The starting design was a nanobody modeled against a PepSY domain-containing protein from Acinetobacter, lying across a helix and a neighboring strand.

Target: MKFNIKKILTFLTLAISLAFFSNYMTNRDYKKNEKNIAQIFQQDTELHEKYGTIENYKLRKSGWYSGDSQEHTPYYYYHFYIKGNLKDGVIELKTYENQEKYAIKYIQ

Starting nanobody: QVQLQESGGGLVQAGGSLRLSCAASGSDFEDDPFGWYRQAPGKQREFVAISSKTSTNYAGSVKGRFTISRDNAKNTVYLQMNSLEPEDTAVYYCNVAEGSTFYWGQGTQVTVSA

Folding the sequences together gives this model.
């Protein structure tokens, strides 16, 4: 098999560009809602009952769902690793455009 | 680095008032959500109040009696506690979220005697 330096450099450049774009999109969505997410984790009673005092959390995945014919309300979804003093775990947080409502699903 | 120091706790008779303070350092205080929590003996730590840039919220058991406020010039958040009841006896904690990390103070004891 013959190595083509020009093809390798082109592939690496594309891969680097895609990684920067993906990181930018993830950070943009999280930064937009970062303060609201922190407030949710501060006040949610069930979250504290399950994990205790929350020490930190780490975003693992996020996205946007624009809705369809059966679900008309768009939402953001986030997967967080939660570190608490009682227990660690992974959750899915859904938030909505007005940010007054949210839902938490416990993944593990 | 964020550091929080609570103060203003003490012993008070039922019906009395106290004001707790939470002095913060190492934070851009203006936009950070601050919360007050309390932990009574034999219970889990529970939410009391939160102040963010856009909203203020209270636990149902303290609404109407407690008021959270902030002084950005002093980088300090307050909890005014009125009409105190023995059930309000607890260690009160301040916290703030910066980034994805929660910072907690050491707590201040509030004891309400009958």
């Amino acid at each position: 098999m013959k190595f083509n330096i020009k093809k390798i450099l082109t592939f690496l450049t594309l891969a680097i560009s895609l990684a920067f774009f993906s990181n930018y999109m993830t950070n943009r969505d999280y930064k937009k809602n970062e303060k609201n997410i922190a407030q949710i984790f501060q006040q949610d009673t069930e979250l504290h009952e399950k994990y205790g005092t929350i020490e930190n959390y780490k975003l693992r995945k996020s996205g946007w769902y624009s809705g369809d014919s059966q679900e008309h309300t768009p939402y953001y979804y986030y997967h967080f690793y939660i570190k608490g003093n009682l227990k660690d775990g992974v959750i899915e947080l859904k938030t909505y455009e007005n940010q007054e409502k949210y839902a938490i699903k416990y993944i593990q | 680095q964020v550091q929080l120091q609570e103060s203003g706790g003490g012993l008070v008779q039922a019906g009395g008032s106290l004001r707790l303070s939470c002095a913060a350092s190492g934070s851009d205080f203006e936009d950070d959500p601050f919360g007050w929590y309390r932990q009574a003996p034999g219970k889990q730590r529970e939410f009391v109040a939160i102040s963010s840039k856009t909203s203020t919220n209270y636990a149902g058991s303290v609404k109407g009696r407690f008021t959270i406020s902030r002084d950005n010039a002093k980088n300090t958040v307050y909890l005014q506690m009125n009409s105190l009841e023995p059930e309000d006896t607890a260690v009160y904690y301040c916290n703030v979220a910066e980034g994805s990390t929660f910072y907690w103070g050491q707590g201040t004891q509030v004891t309400v005697s009958a």

Residues are numbered sequentially along each chain, not by an antibody scheme. The binder's CDR1 and CDR2 loops faced the helix, where Asp32 formed a salt bridge with target Lys35, and Pro33, Ile50, Ser52 and Ser55 met target Gln39 or Gln42. Framework residues Tyr37 and Phe47 covered target Gln42, Gln43 and His48. In CDR3, Ser100 and Phe102 made backbone hydrogen bonds with the strand at target Tyr57 and Glu55.

All structures and binding effects here are computed estimates that only experiments could confirm. Each trial changed the reference, meaning the best binder so far.

## Trial 1: Positions 35 and 50

Changing Gly35 to Met and Ile50 to Phe brought a large predicted loss of affinity. Gly35 in CDR1 had only grazed target Gln42, while Ile50 in CDR2 rested against target Gln39 and Gln42. The variant had no reliable pose. Added bulk may have crowded the helix, but neither change could be singled out, and both were dropped.

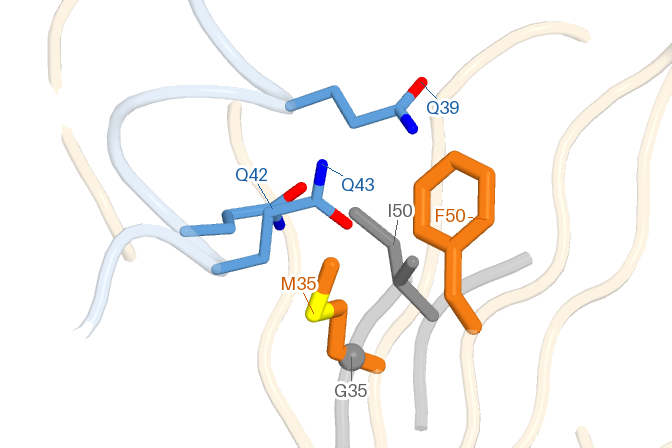
Ile50 to Phe and Gly35 to Met beside target Gln39, Gln42 and Gln43, with old side chains gray, new ones orange and target residues blue. Dashes in these pictures mark polar contacts in a single prediction; some don't hold up in repeat predictions, and the text doesn't count them.

## Trial 2: Positions 31 and 100

Asp31 to Gln and Ser100 to Gly were modeled together and appeared to enhance binding greatly. Position 31 in CDR1 stayed at the fringe of target Lys35. Gly100 gave up serine's side-chain contacts with target Tyr57 but kept the backbone hydrogen bond, and binder Pro33 gained packing on target Ala38 and Gln39. Glycine's flexibility may have let CDR3 settle better, though its contribution was not isolated. This became the reference.

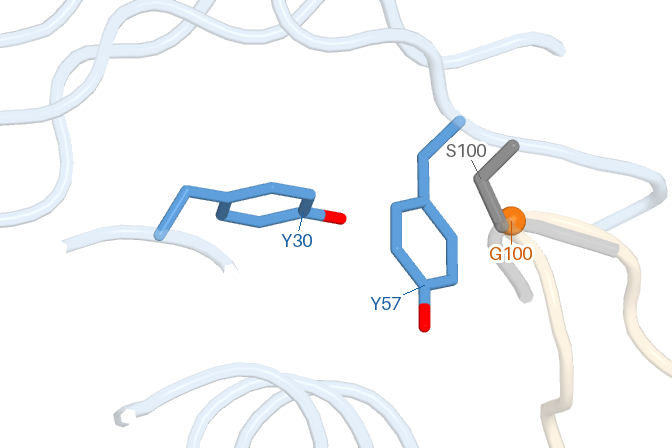
Ser100 to Gly beside target Tyr30 and Tyr57.

## Trial 3: Positions 28, 52 and 100

With Asp28 to Ser, Ser52 to Asp and Gly100 to Ile, the binder was expected to hold the target far less tightly. Asp28 had been peripheral, Ser52 had hydrogen-bonded to target Gln39, and Gly100 had paired with the target strand. No dependable pose emerged. A branched side chain in glycine's place was one plausible cause, and the reference stood.

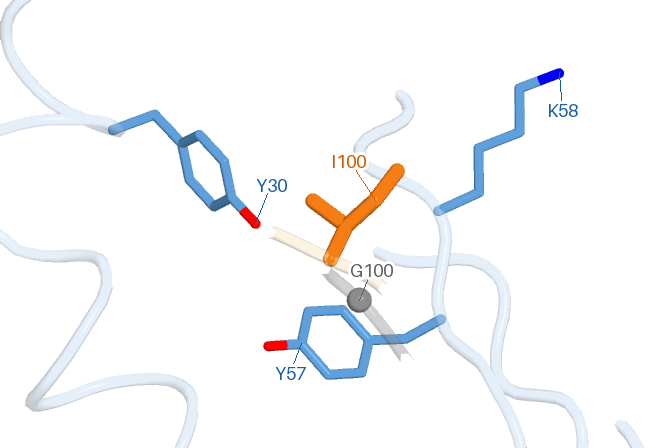
Gly100 to Ile beside target Tyr30, Tyr57 and Lys58.

## Trial 4: Positions 57 and 97

The variant with Asn57 to Thr and Ala97 to Val showed a gain in computed affinity. The binder's position 57 in CDR2 touched the helix only lightly either way. Val97 in CDR3 met the same partners as alanine, target Ala38, Gln42 and Tyr57, and its extra methyl groups perhaps filled that space better. Although some contacts elsewhere lapsed, both changes were carried forward.

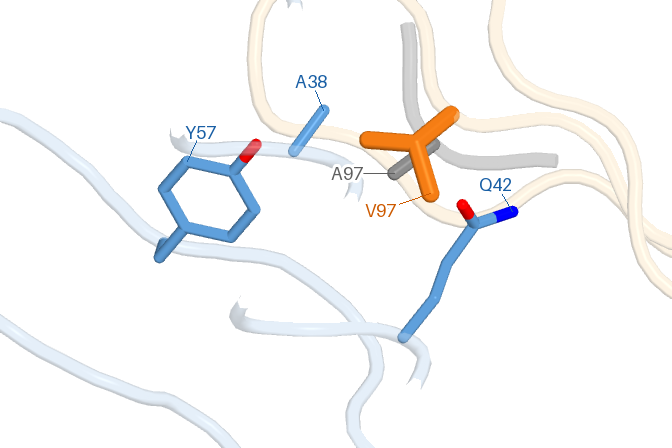
Ala97 to Val among target Ala38, Gln42 and Tyr57.

## Trial 5: Positions 52 and 99

Changing Ser52 to Arg and Gly99 to Arg left predicted affinity about level. Arg52 traded serine's hydrogen bond to target Gln39 for packing against target Lys35. Arg99 remained marginal to target Glu34, forming no salt bridge despite the opposite charges. Neither change was kept.

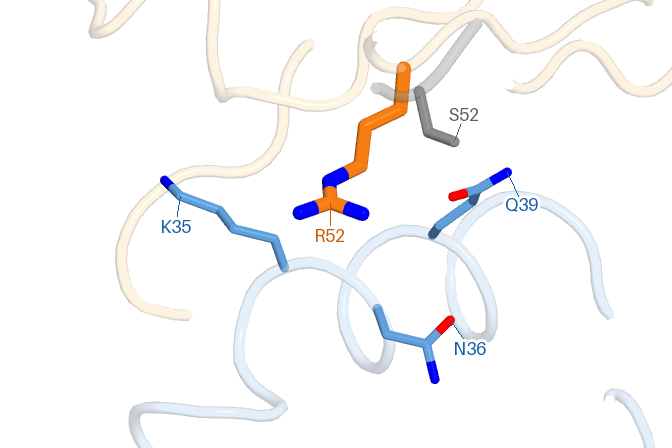
Ser52 to Arg near target Lys35, Asn36 and Gln39.

## Trial 6: Positions 34, 50 and 98

Modeling Phe34 to Trp, Ile50 to Asn and Glu98 to Lys suggested stronger binding. The binder's position 34 still only brushed target Gln42, and position 98 made no lasting contact. Asn50, however, replaced purely nonpolar packing with hydrogen bonds to target Gln39, Gln42 and Gln43. An amide both donates and accepts hydrogen bonds, a natural match for glutamines, so this was the likeliest contributor. All three changes entered the reference.

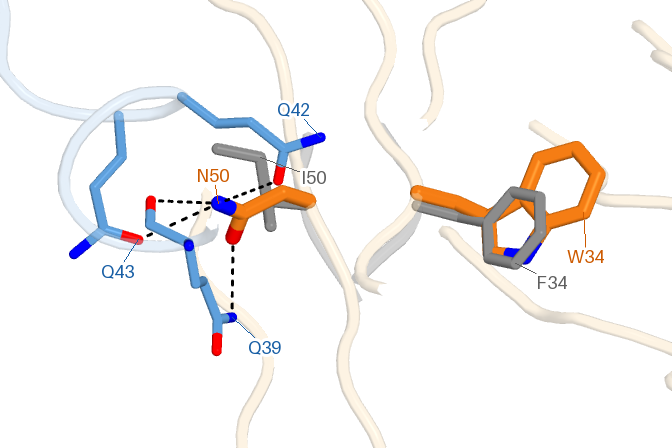
Ile50 to Asn and Phe34 to Trp beside target Gln39, Gln42 and Gln43.

## Trial 7: Positions 50 and 57

With Asn50 to His and Thr57 to Ser, the binder was predicted to bind much less avidly. His50 kept a hydrogen bond to target Gln43 but lost those to Gln39 and Gln42, perhaps because a rigid ring could not mimic the amide's geometry. In the reference, binder Thr57 both hydrogen-bonded to and packed against target Gln43, whereas serine kept only the bond. The pair was discarded.

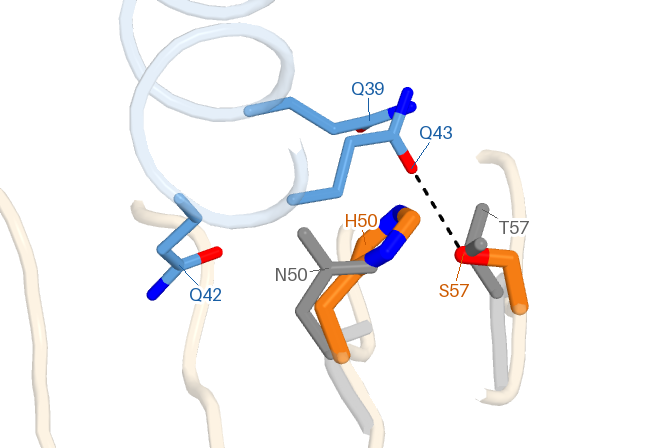
Asn50 to His and Thr57 to Ser beside target Gln39, Gln42 and Gln43.

## Trial 8: Positions 97, 99 and 102

A variant carrying Val97 to Ile, Gly99 to Pro and Phe102 to Ile showed a steep drop in computed affinity. Phe102 had bridged helix and strand, contacting target Phe41, Gln42, Ile54, Glu55 and Tyr57. No convincing pose was found. Losing that ring, stiffening CDR3 with proline or overfilling valine's site could each have contributed, and none of the changes was retained.

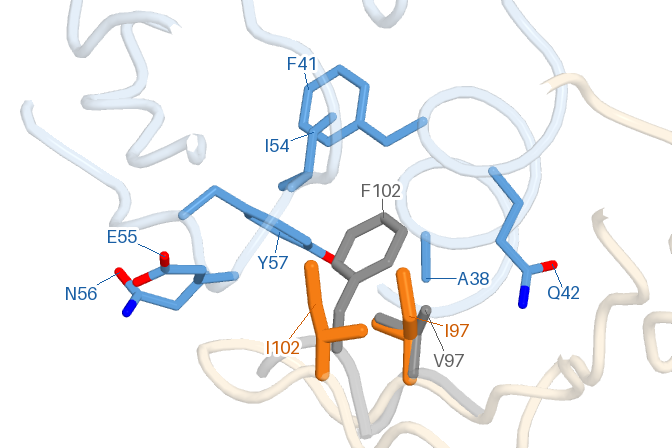
Phe102 to Ile and Val97 to Ile, laid onto the reference pose near target Ala38, Phe41, Gln42, Ile54 and Tyr57.

## Trial 9: Positions 52, 55 and 101

Ser52 to Gly, Ser55 to Asp and Thr101 to His gave roughly unchanged predicted affinity. Gly52 lost the hydrogen bond to target Gln39, while Asp55 preserved serine's bonds to that residue. His101 in CDR3 added packing on target Asn56. These shifts were either minor or offset one another, and the reference stayed.

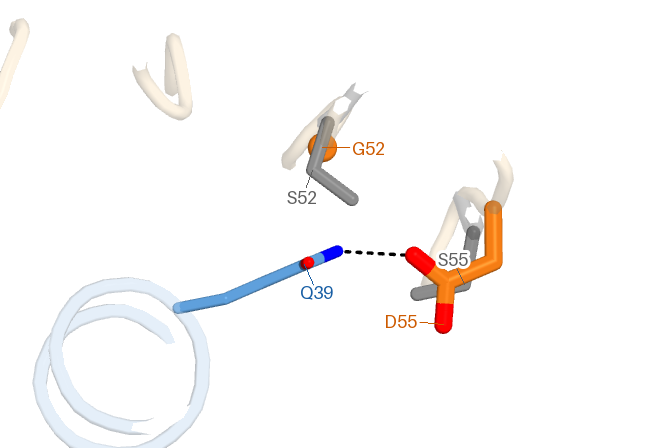
Ser55 to Asp and Ser52 to Gly beside target Gln39.

## Trial 10: Positions 97 and 100

Val97 to Ala and Gly100 to Ser, both returns to starting residues, appeared in the model to impair binding. Ala97 drew away from target Ala38, Gln42 and Tyr57. Ser100 kept the backbone bond and regained packing on target Tyr57, without rescuing the variant. The result supported keeping valine and glycine but did not separate their effects.

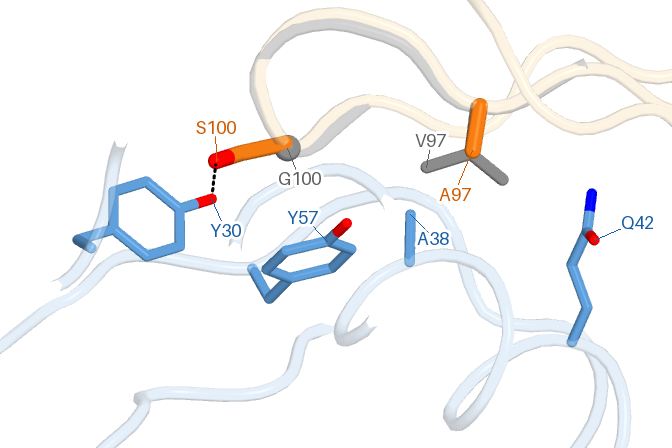
Gly100 to Ser and Val97 to Ala near target Tyr30, Ala38, Gln42 and Tyr57.

## Trial 11: Positions 35 and 56

With Gly35 to Leu and Thr56 to Gln, the binder was expected to bind less tightly. Leu35 gained packing on target Gln42, but binder Tyr37 lost its hold on target Gln42 and His48. Position 56 in CDR2 went from slight contact to none that persisted. As with methionine earlier, a side chain at binder position 35 may have intruded on occupied space. Both changes were dropped.

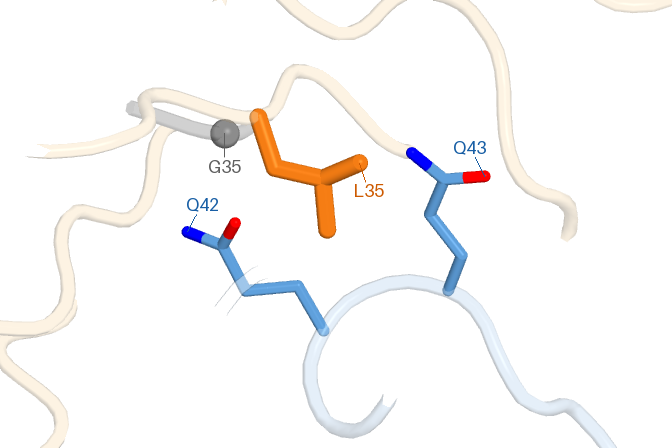
Gly35 to Leu beside target Gln42 and Gln43.

## Trial 12: Positions 52 and 55

The variant with Ser52 to Pro and Ser55 to Lys showed little change in computed affinity. Pro52 packed against target Gln39 instead of hydrogen-bonding, and Lys55 kept only the backbone bond to it. Binder Asn50 also lost its contacts with target Gln39, suggesting that the polar network around this glutamine was negotiable. The reference was retained.

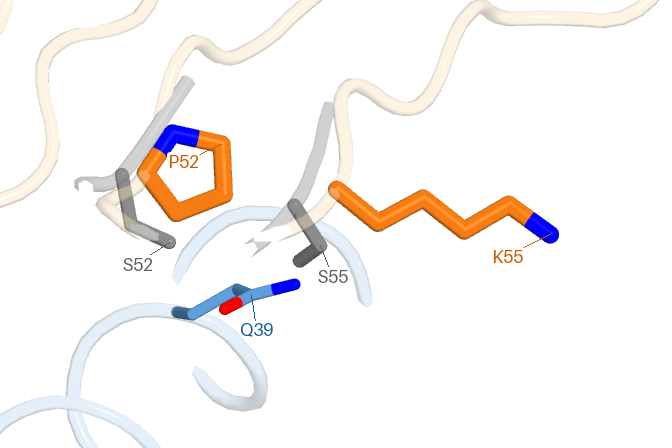
Ser55 to Lys and Ser52 to Pro beside target Gln39.

## Trial 13: Positions 34, 50 and 51

Changing Trp34 to Pro, Asn50 to Trp and Ser51 to Met lowered predicted affinity. Trp50 covered target Gln39, Gln42 and Gln43 but hydrogen-bonded only to Gln42. Pro34 and Met51 had little or no target contact. Binder Asp32 lost its salt bridge and Pro33 some packing, so the proline or the bulky indole may have displaced CDR1. The variant was set aside.

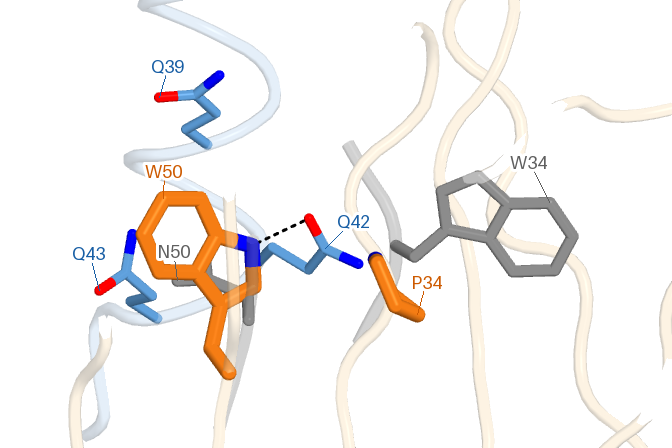
Asn50 to Trp and Trp34 to Pro beside target Gln39, Gln42 and Gln43.

## Trial 14: Positions 55, 100 and 102

Ser55 to Phe, Gly100 to Val and Phe102 to Tyr were modeled together and appeared to weaken binding severely. Phe55 swapped a side-chain hydrogen bond to target Gln39 for packing. Tyr102 hydrogen-bonded to the backbone of target Phe41, but both Val100 and Tyr102 lost their backbone pairing with the strand, and binder Trp104 lost its bond to target Ile54. CDR3 seemed to have slipped out of alignment, and nothing was kept.

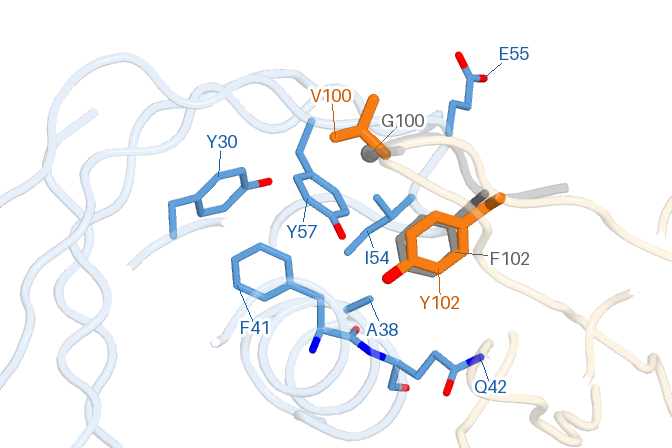
Phe102 to Tyr and Gly100 to Val near target Phe41, Gln42, Ile54, Glu55 and Tyr57.

## Trial 15: Positions 32, 34 and 57

With Asp32 to Glu, Trp34 to Tyr and Thr57 to His, the binder was predicted to bind much as before. Glu32 maintained the salt bridge to target Lys35, and Tyr34 stayed at the margin of target Gln42. His57 both hydrogen-bonded to and packed on target Gln43, as threonine had. The replacements seemed to do the same jobs, and the reference held.

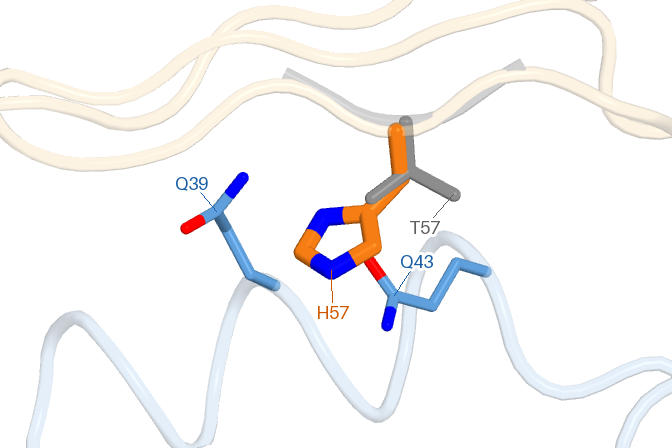
Thr57 to His beside target Gln39 and Gln43.

## Trial 16: Positions 56 and 99

A variant combining Thr56 to Leu and Gly99 to Asn showed essentially the same computed affinity. Leu56 lost threonine's faint contact with target Gln39, and Asn99, like glycine, merely skimmed target Glu34. Both positions lay at the rim, which probably explained the indifference. Neither change was adopted.

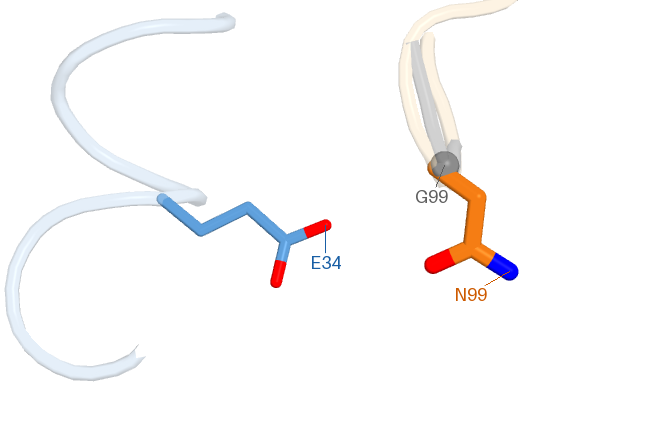
Gly99 to Asn near target Glu34.

## Trial 17: Positions 100 and 102

Gly100 to Tyr and Phe102 to Tyr produced a large fall in predicted affinity. Tyr100 spread over target Tyr30, Tyr57, Lys58 and Leu59, and the backbone pairing survived at both positions. Tyr102 again bonded to the backbone of target Phe41 and lost packing on target Gln42. The contacts did not readily explain the fall, though burying a hydroxyl in a largely nonpolar site may have been costly. The reference stood.

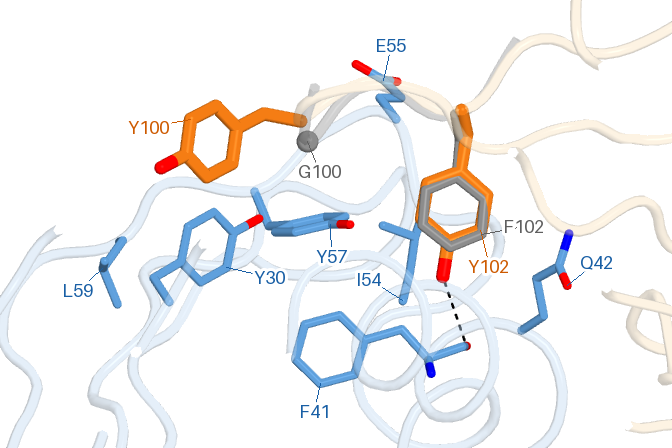
Phe102 to Tyr and Gly100 to Tyr near target Tyr30, Phe41, Gln42, Ile54, Tyr57 and Leu59.

## Trial 18: Positions 33 and 50

Modeling Pro33 to Val and Asn50 to Ile pointed to weaker binding. Val33 kept the backbone bond to target Gln42, but its packing shifted from target Ala38 and Gln42 toward Lys35. Ile50 lay against the target glutamines without hydrogen-bonding, and binder Ser52 and Ser55 each lost a bond to target Gln39. This again suggested a preference for an amide at position 50, and both changes were dropped.

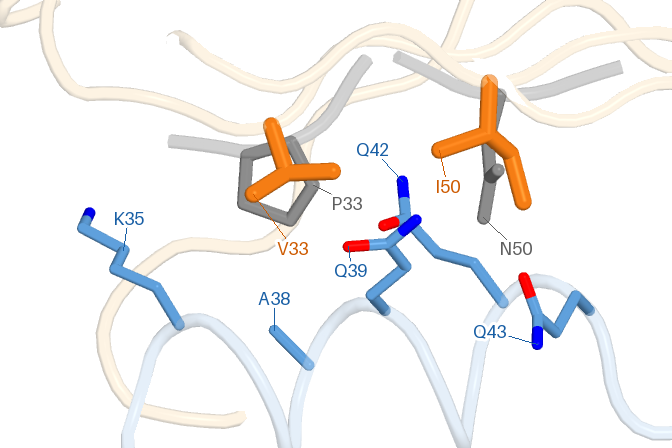
Pro33 to Val and Asn50 to Ile beside target Lys35, Ala38, Gln39, Gln42 and Gln43.

## Trial 19: Positions 51 and 102

With Ser51 to Leu and Phe102 to Leu, the binder was expected to bind far less avidly. Ser51 had hardly reached target Gln39, whereas Phe102 had been central to the interface. The variant yielded no trustworthy pose. Leucine may have been a poor substitute for the flat ring, although disruption of CDR2 could not be excluded. Neither change was kept.

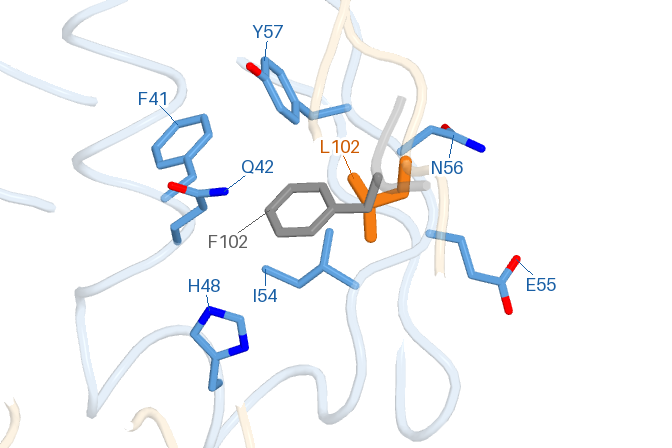
Phe102 to Leu, laid onto the reference pose near target Phe41, Gln42, His48, Ile54 and Tyr57.

## The overall best design

The best design came from trial 6, with a confidently modeled interface and far stronger predicted binding than the start. It carried Asp31 to Gln, Phe34 to Trp, Ile50 to Asn, Asn57 to Thr, Ala97 to Val, Glu98 to Lys and Ser100 to Gly.

Final nanobody: QVQLQESGGGLVQAGGSLRLSCAASGSDFEQDPWGWYRQAPGKQREFVANSSKTSTTYAGSVKGRFTISRDNAKNTVYLQMNSLEPEDTAVYYCNVVKGGTFYWGQGTQVTVSA

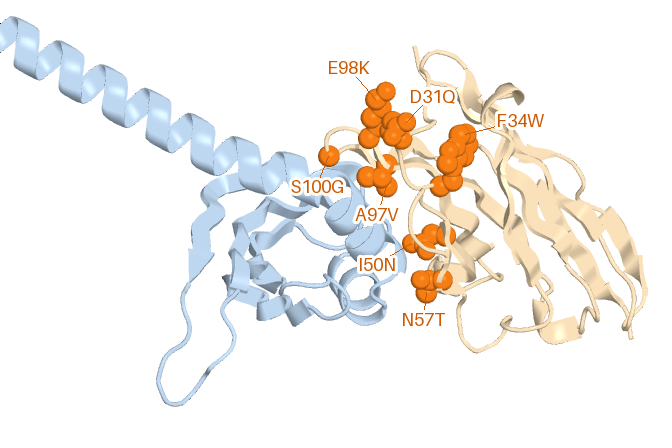
The final complex, with the target pale blue, the binder pale orange and side chains that differ from the start shown as orange spheres.

## What this target wants

Because changes always came in groups, preferences at single positions remained inferences. Against the helix, the predictions favored a small amide, Asn50, facing target Gln39, Gln42 and Gln43. The best design also had an acidic residue at binder position 32 for target Lys35, Pro33 against the helix, and a side chain at binder position 57 that could both pack and hydrogen-bond with target Gln43. Gly35 appeared to leave room for binder Tyr37, part of a supporting framework surface with Phe47 and Trp104.

Toward the strand, the predictions favored compact, nonpolar Val97, flexible Gly100 pairing with target Tyr57, and Phe102 spanning target Phe41, Ile54 and Tyr57 while pairing with Glu55. Binder positions 52, 55, 56 and 99 accepted several replacements without a predicted gain.

The predictions argued against adding a side chain at binder position 35 or 100, placing rings or purely nonpolar residues at position 50, and replacing Phe102, even with tyrosine. Extra contacts alone were no guarantee of better predicted binding.